Redesigning a minibinder for a heptose bisphosphate phosphatase

The target is D,D-heptose 1,7-bisphosphate phosphatase from an unclassified member of the Parcubacteria group, possibly just one domain of the protein.

Target sequence: MAKEEKMRVVFLDRDGTIIADRHSLHRIEQVDLLPGAVDGLRTLAGMGLALVVATNQSGVAHGKFTEDDVRKVHEYLRTIVAEQGVHFRAFLYCPHHPEGSVPEYALICECRKPASDMAKQAETFLGEIDYANSWSIGDKPTDVEFGQKLGMKTALIRSEYWTAPPDPKPDLIVNSLLEAAQKIRTRAT

Starting binder, 63 residues: MLEFISQPSEDIRIYRTPTGWIVEERKRPDGTFRYVVVLTEISVGILVILDTEEELEEFLRKI

A model of the two together, with the target as the first chain:
């Protein structure tokens, strides 16, 4: 009975995972989908996983852009991906950083990855999440830690943010979101 | 239980839920609506985009 109400989710980092990392990205003209990103997303959705973006956007706290800028980027990303038949369930972001220059965002919070509150807040509208059968995918060690704190499986994309061996150790090390999706699908069969 | 807040344009109406979510109802050229649901108060920033009234009603039952 309750099994059908639990949702399997893929929590996806944005920069360096779905789109090219542009450091302080805040305009739609800066959005470039990474090679294989849409195919990877399509593969994950085809497995019945809900696609949720979860991203740290400390540029808000540092005064580099606003929450409205973040939302406009996410609306655009949703649009261009939807044109190819793939849909995100939600976009989550943390606008905080303790060293920020904007006082209302310059705080220690529970939502900046690897802390868990972005996922916990998603439960309010997704319902109960089947974390053991859900994934965290990103290009930073904090994405692995975020997933592991919640009991999720983790895929870590090779990037400038870590050197082998990664710490913490993910379930998968991959070169792209597409490779992650393919390996996740293989493990499910 | 949406509280009407404003209508910034002919095609856009803004509502608020009892729990603090903002709902933007956006009219499409074909007469249908898109719903952009936002939570931005002091905590997590959240964006959910819903394409039908049924999806909105289901979402609102959860929040």
């Amino acid at each position: 009975m309750a099994k059908e109400e639990k949702m399997r989710v893929v929590f996806l980092d944005r920069d360096g995972t779905i789109i090219a990392d542009r450091h302080s990205l805040h305009r739609i003209e800066q959005v470039d989908l990474l090679p294989g990103a849409v195919d990877g997303l399509r593969t994950l959705a085809g497995m019945g996983l809900a696609l949720v973006v979860a991203t740290n956007q400390s540029g808000v706290a540092h005064g580099k852009f606003t929450e409205d800028d973040v939302r406009k980027v996410h609306e655009y990303l949703r649009t261009i991906v939807a044109e190819q038949g793939v849909h995100f369930r939600a976009f989550l972001y943390c606008p905080h950083h303790p060293e920020g220059s904007v006082p209302e965002y310059a705080l220690i919070c529970e939502c900046r990855k690897p802390a868990s509150d972005m996922a916990k807040q998603a439960e309010t509208f997704l319902g109960e999440i089947d974390y053991a059968n859900s994934w965290s995918i990103g290009d930073k060690p904090t994405d692995v830690e975020f997933g592991q704190k919640l009991g999720m499986k983790t895929a870590l994309i090779r990037s400038e943010y870590w050197t082998a061996p990664p710490d913490p150790k993910p379930d998968l090390i991959v070169n792209s979101l597409l490779e992650a999706a393919q390996k996740i699908r293989t493990r499910a069969t | 239980m949406l509280e009407f807040i404003s209508q910034p344009s002919e095609d856009i109406r803004i509502y608020r839920t009892p729990t603090g979510w903002i709902v933007e109802e956006r009219k499409r050229p074909d007469g249908t609506f898109r719903y952009v649901v936002v939570l931005t108060e002091i905590s997590v920033g959240i964006l959910v985009i819903l394409d039908t009234e049924e999806e909105l009603e289901e979402f609102l039952r959860k929040i």

The site includes a target strand running from A90 to Y93, a helix bearing E67, R71, H74, E75 and R78, a helical stretch from D117 to F125, and nearby loops. Structures and changes in binding are all predictions, and none is measured. Each step makes substitutions in the binder and is compared with the template, the best design so far.

1. What does F59S do in the binder's helix? The variant is far inferior by the score. F59 rests against the target's F125, whereas with serine the complex cannot be modelled reliably. A small polar group probably cannot replace the ring in this hydrophobic contact, and the binder's fold may suffer too.

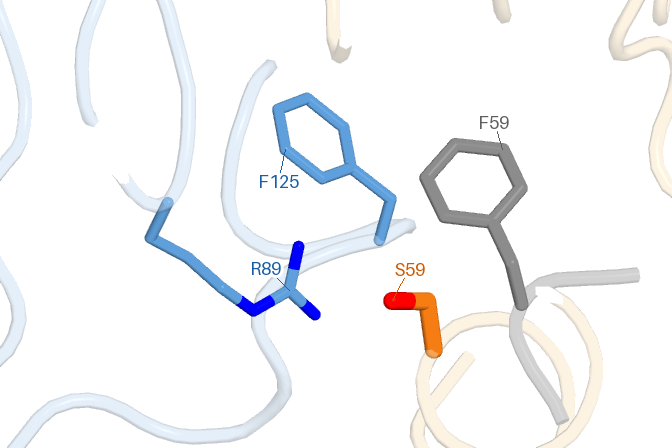
F59S near the target's R89 and F125, with the old side chain gray, the new one orange and target residues blue. Here and below, any dashes link polar atoms that lie close in one sampled model; the text goes by what most predictions agree on, which may be fewer bonds.

2. How do V38A and L47V fare, in the binder's fourth and fifth strands? By the score, the pair is inferior. A38 hardly reaches the target's R71, which V38 lies against. V47 keeps the backbone hydrogen bond to the target's F91, but trades leucine's packing on H74, E75 and F91 for contact with R71. Shorter side chains probably fill the interface less well, though neither is tested alone.

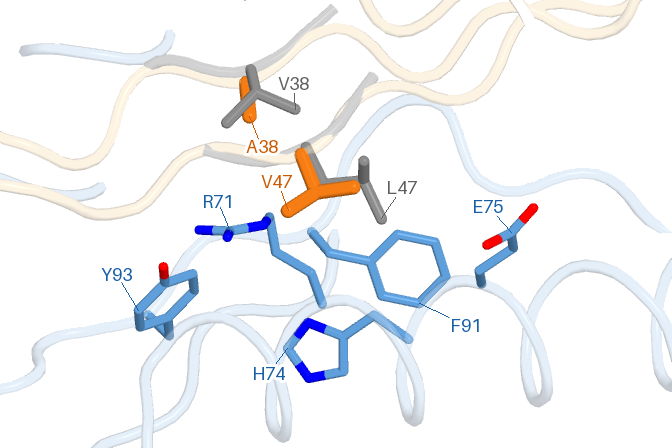
L47V and V38A with the target's R71, H74, E75, F91 and Y93.

3. What follows from G45R in the fifth strand? It is far superior by the score and becomes the template. Glycine offers only a backbone hydrogen bond to the target's Y93. Arginine keeps it, lies along E67, Y93 and P95, and forms a salt bridge with E67, so its long stem and charged tip both seem useful. Elsewhere, the binder's E24 gains a salt bridge to the target's R71, while V38 loses contact with that arginine.

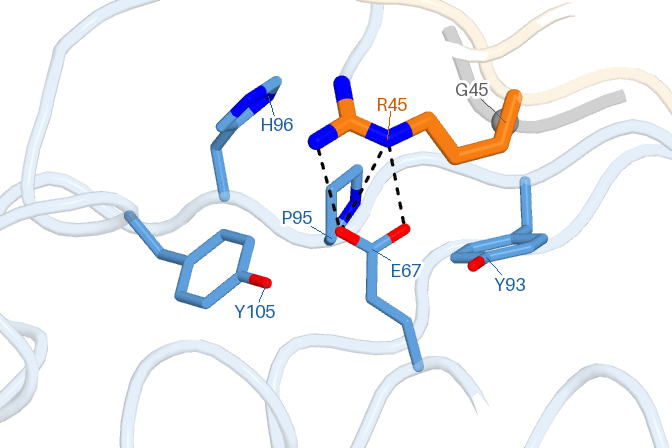
G45R with the target's E67, Y93, P95, H96 and Y105.

4. What about W21F in the third strand? The score rates it far inferior. W21 contacts the target's F125, and phenylalanine leaves the binder without a dependable placement. Being aromatic is apparently not enough, and tryptophan's larger ring system may be needed.

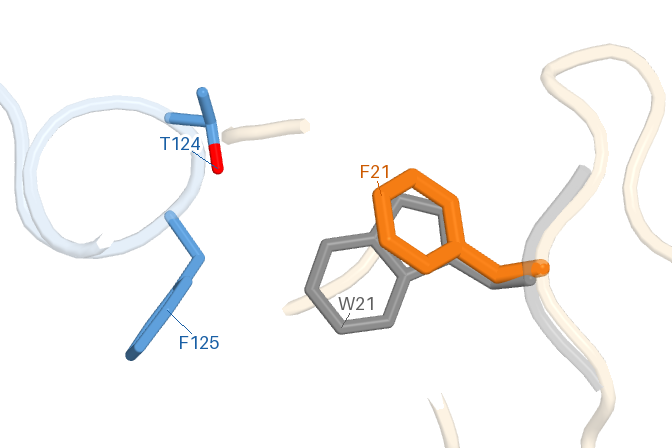
W21F, overlaid on the template's pose, near the target's T124 and F125.

5. What happens with I63Q at the binder's C-terminus? This design is far inferior by the score. I63 also sits against the target's F125, and glutamine yields no trustworthy model of the complex. A polar amide is likely a poor fit for this hydrophobic cluster.

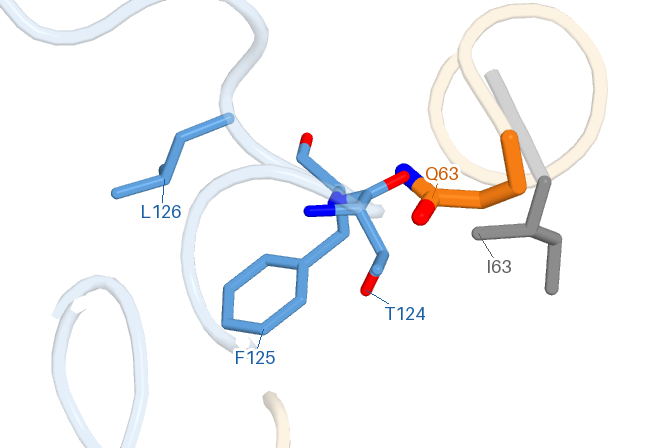
I63Q, overlaid on the template's pose, near the target's T124, F125 and L126.

6. How do V44S and I49W behave together in the fifth strand? By the score, they are far inferior to the template. Serine keeps contact with the target's C111 and hydrogen-bonds to Q121, but gives up valine's packing on D117 and M118. Tryptophan adds contact with the target's H74 and F91, which the binder's L47 loses, and the backbone hydrogen bond to R78 disappears. An underfilled position 44, crowding at 49, or both could be responsible.

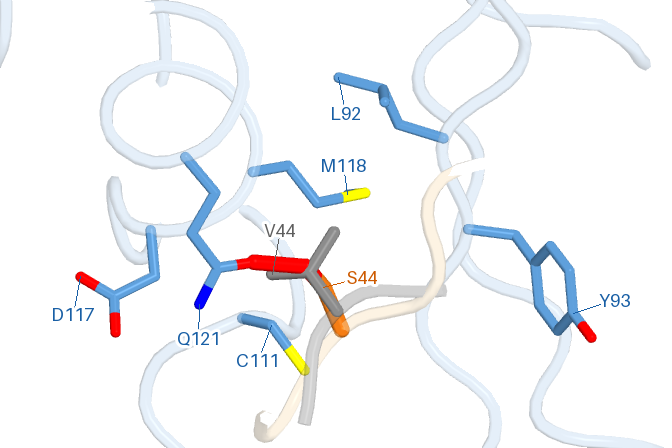
V44S with the target's L92, Y93, C111, D117, M118 and Q121.

7. What does S43G do in the loop before the fifth strand? The score is essentially unchanged, and the template stays. Serine and glycine both merely graze the target's Y93, P95, H96 and C111, so there seems little contact to lose.

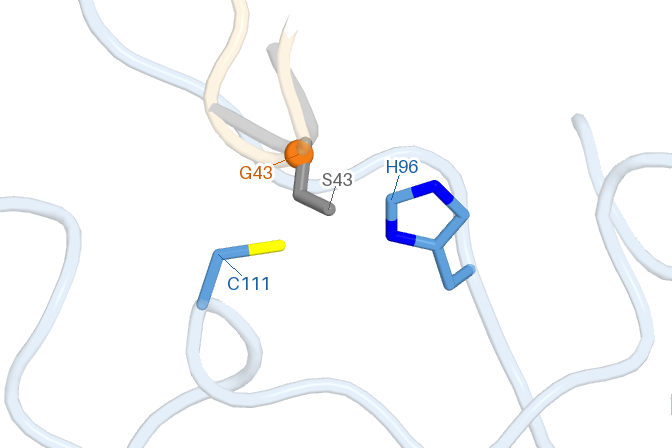
S43G beside the target's H96 and C111.

8. What comes of I49E with D51T, in the fifth strand and the following loop? The combination is far inferior by the score. In the template, I49 lies against the target's E75 and R78, and D51 forms a salt bridge with R78. The variant has no reliable docking position. Repulsion between E49 and the target's E75 is a plausible cause, as is losing the salt bridge, and this step cannot separate them.

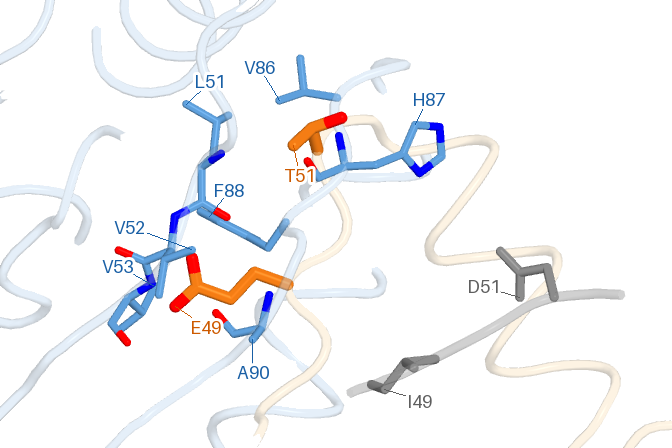
I49E and D51T, overlaid on the template's pose, with the target's L51, V52, V53, V86, H87, F88 and A90.

9. How does the loop substitution I42G fare? It is superior by the score and is carried forward. Isoleucine touches the target's Q121, while glycine makes no consistent contact, so the contacts do not explain the gain. Perhaps glycine lets the loop turn with less strain.

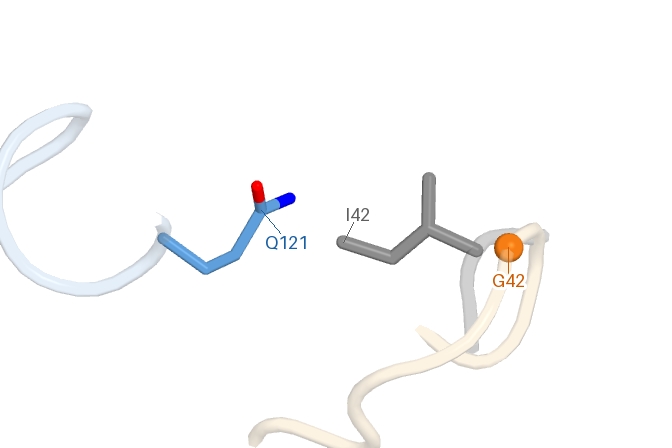
I42G near the target's Q121.

10. What is the effect of R34Q in the fourth strand? It is about level with the template by the score and is not kept. R34 lies near the target's R78, another positive charge, whereas neutral glutamine only brushes it. Any repulsion relieved seems too small to matter alone.

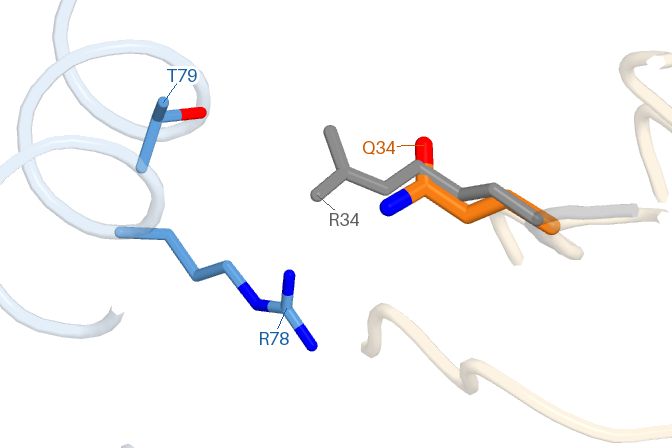
R34Q near the target's R78 and T79.

11. What happens when the fifth strand takes R45F? The result is far inferior by the score. Arginine pairs with the target's E67 and stretches along Y93 and P95, while phenylalanine gives no convincing complex. Even glycine supports a modelled interface here, so the rigid ring may fit badly as well as lacking the charge.

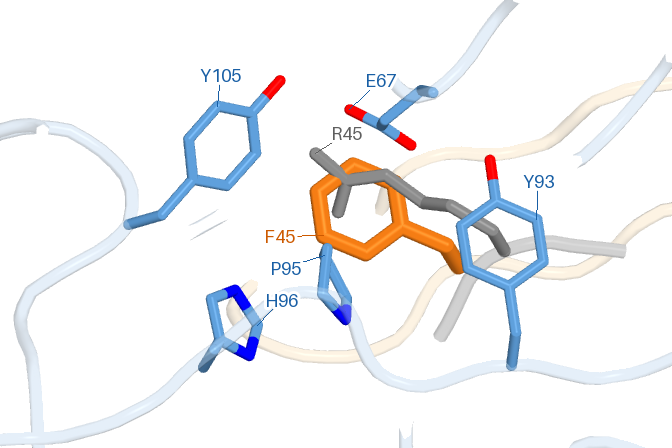
R45F with the target's E67, Y93, P95, H96 and Y105.

12. What about I49Q in the same strand? By the score, it is inferior. Glutamine still lies against the target's R78 but loses isoleucine's contact with E75, and the binder's L47 shifts from H74 toward R71. A nonpolar side chain may sit better on the hydrocarbon stems of these charged target residues.

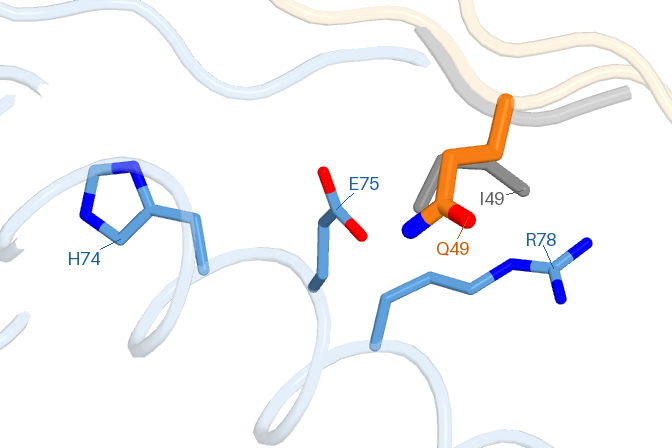
I49Q with the target's H74, E75 and R78.

13. How do the neighboring substitutions V44L and R45G fare? The score finds them far inferior. Leucine touches the target's C111, D117, M118 and Q121, just as valine does. Glycine keeps the backbone bond to Y93 but loses arginine's packing and salt bridge to E67, and the binder's E24 parts from R71. Undoing step 3 probably explains much of the decline, although leucine's own effect is unknown.

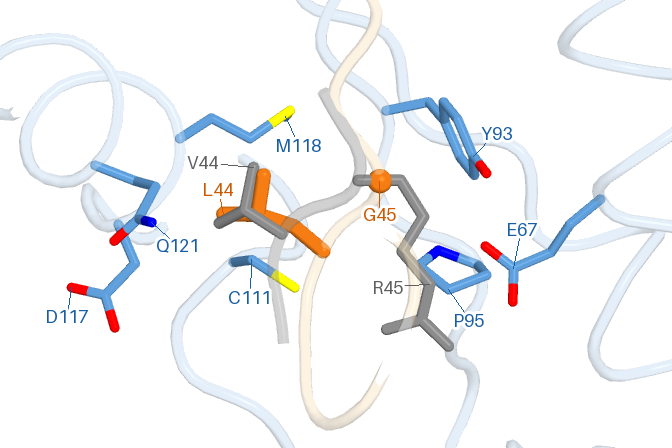
V44L and R45G with the target's E67, Y93, P95, C111, D117, M118 and Q121.

14. What do R34Q and S43G do together? The pair is superior by the score and enters the template. Q34 removes a positive charge near the target's R78, and G43 gives up the contact with C111 that serine makes in this template. The binder's E41 now meets the target's Q121, while K62 leaves F125. Neither substitution helps alone, though S43G was tried before G42 was present. Less repulsion and a more pliable loop may add up.

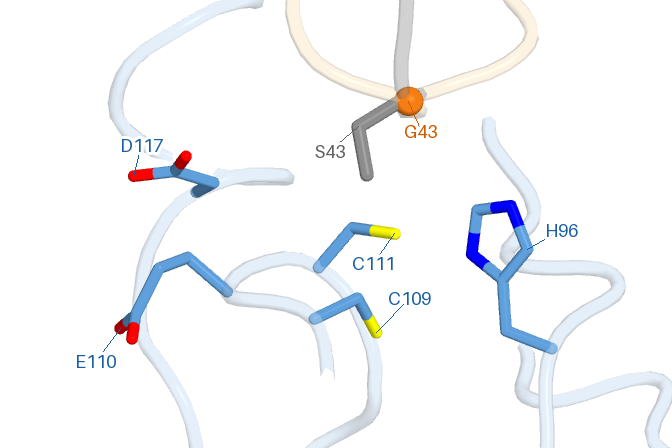
S43G with the target's H96, C109, E110, C111 and D117.

15. What follows from I46L in the fifth strand? It proves far inferior by the score. Both isomers contact the target's L92 and F125, but with leucine the binder's W21 loses F125, E41 loses Q121, and I49 loses its backbone bond to R78. New contacts form elsewhere, yet the different branching seems to unsettle the overall fit.

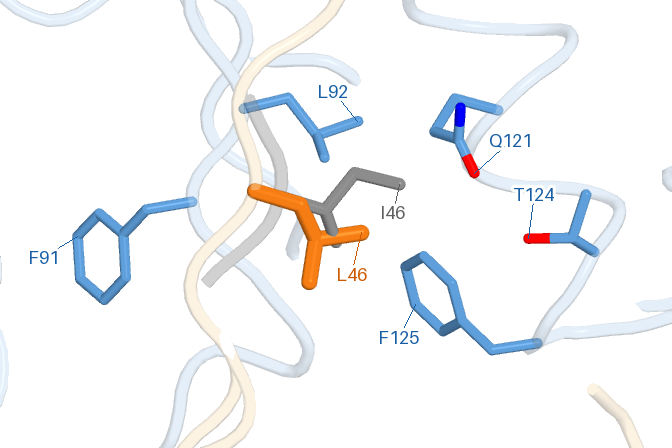
I46L with the target's F91, L92, Q121, T124 and F125.

16. How does I49M compare, further along that strand? The score puts it on a par with the template, which stays. Methionine preserves both the packing on the target's E75 and R78 and the backbone bond to R78, consistent with a preference for a medium-sized nonpolar side chain.

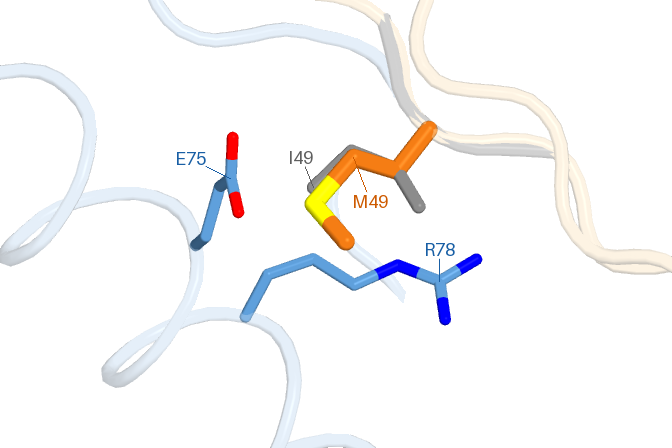
I49M with the target's E75 and R78.

17. What does E24D do in the third strand? The score barely moves, so E24 is retained. The shorter aspartate loses the salt bridge to the target's R71 and finds no stable partner, suggesting that this bridge contributes little.

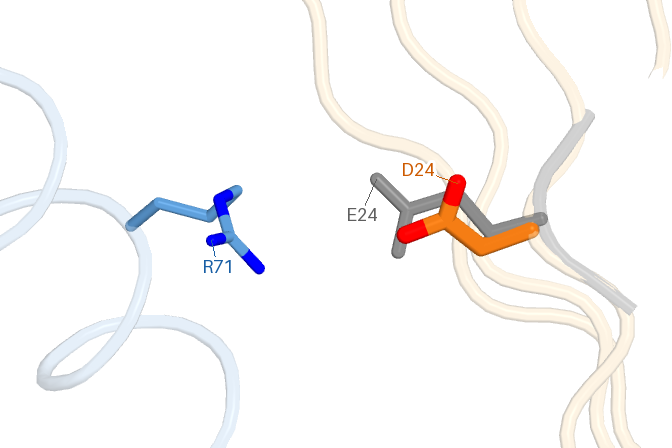
E24D near the target's R71.

The best design comes from step 14 and carries R34Q, I42G, S43G and G45R. It is far superior to the start by the score, and its interface is predicted with confidence.

Final sequence: MLEFISQPSEDIRIYRTPTGWIVEERKRPDGTFQYVVVLTEGGVRILVILDTEEELEEFLRKI

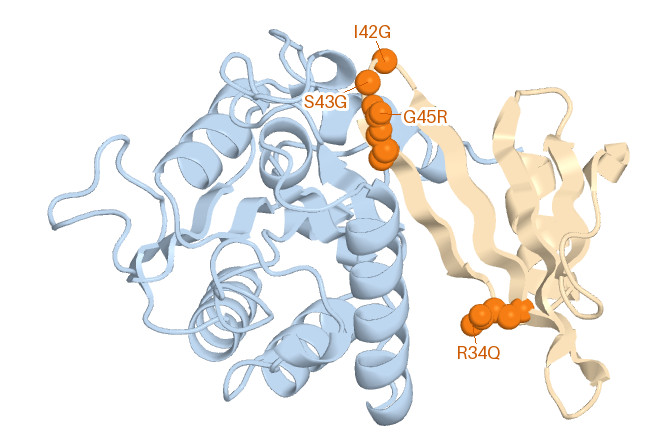
The final complex, with the target pale blue, the binder pale orange and side chains that differ from the start as orange spheres.

For this target, the predictions favor a binder strand that pairs with the backbone at F91 and Y93. At binder position 45 they favor arginine, reaching the target's E67, over glycine or phenylalanine. Around the target's F125 they favor a closely fitted hydrophobic cluster of the binder's W21, I46, F59 and I63, where even conservative changes at 21 and 46 are costly. Binder position 49 suits isoleucine or methionine. The binder's V44, L47 and D51 are sensible to keep, though each is changed only in combination.

At the margins, the predictions favor glycine at binder position 42, and glycine at 43 together with glutamine at 34, while position 24 tolerates either acidic residue. They argue against polar side chains facing the target's F125, and against polar or very bulky ones at binder position 49, although the evidence on bulk comes from a paired substitution.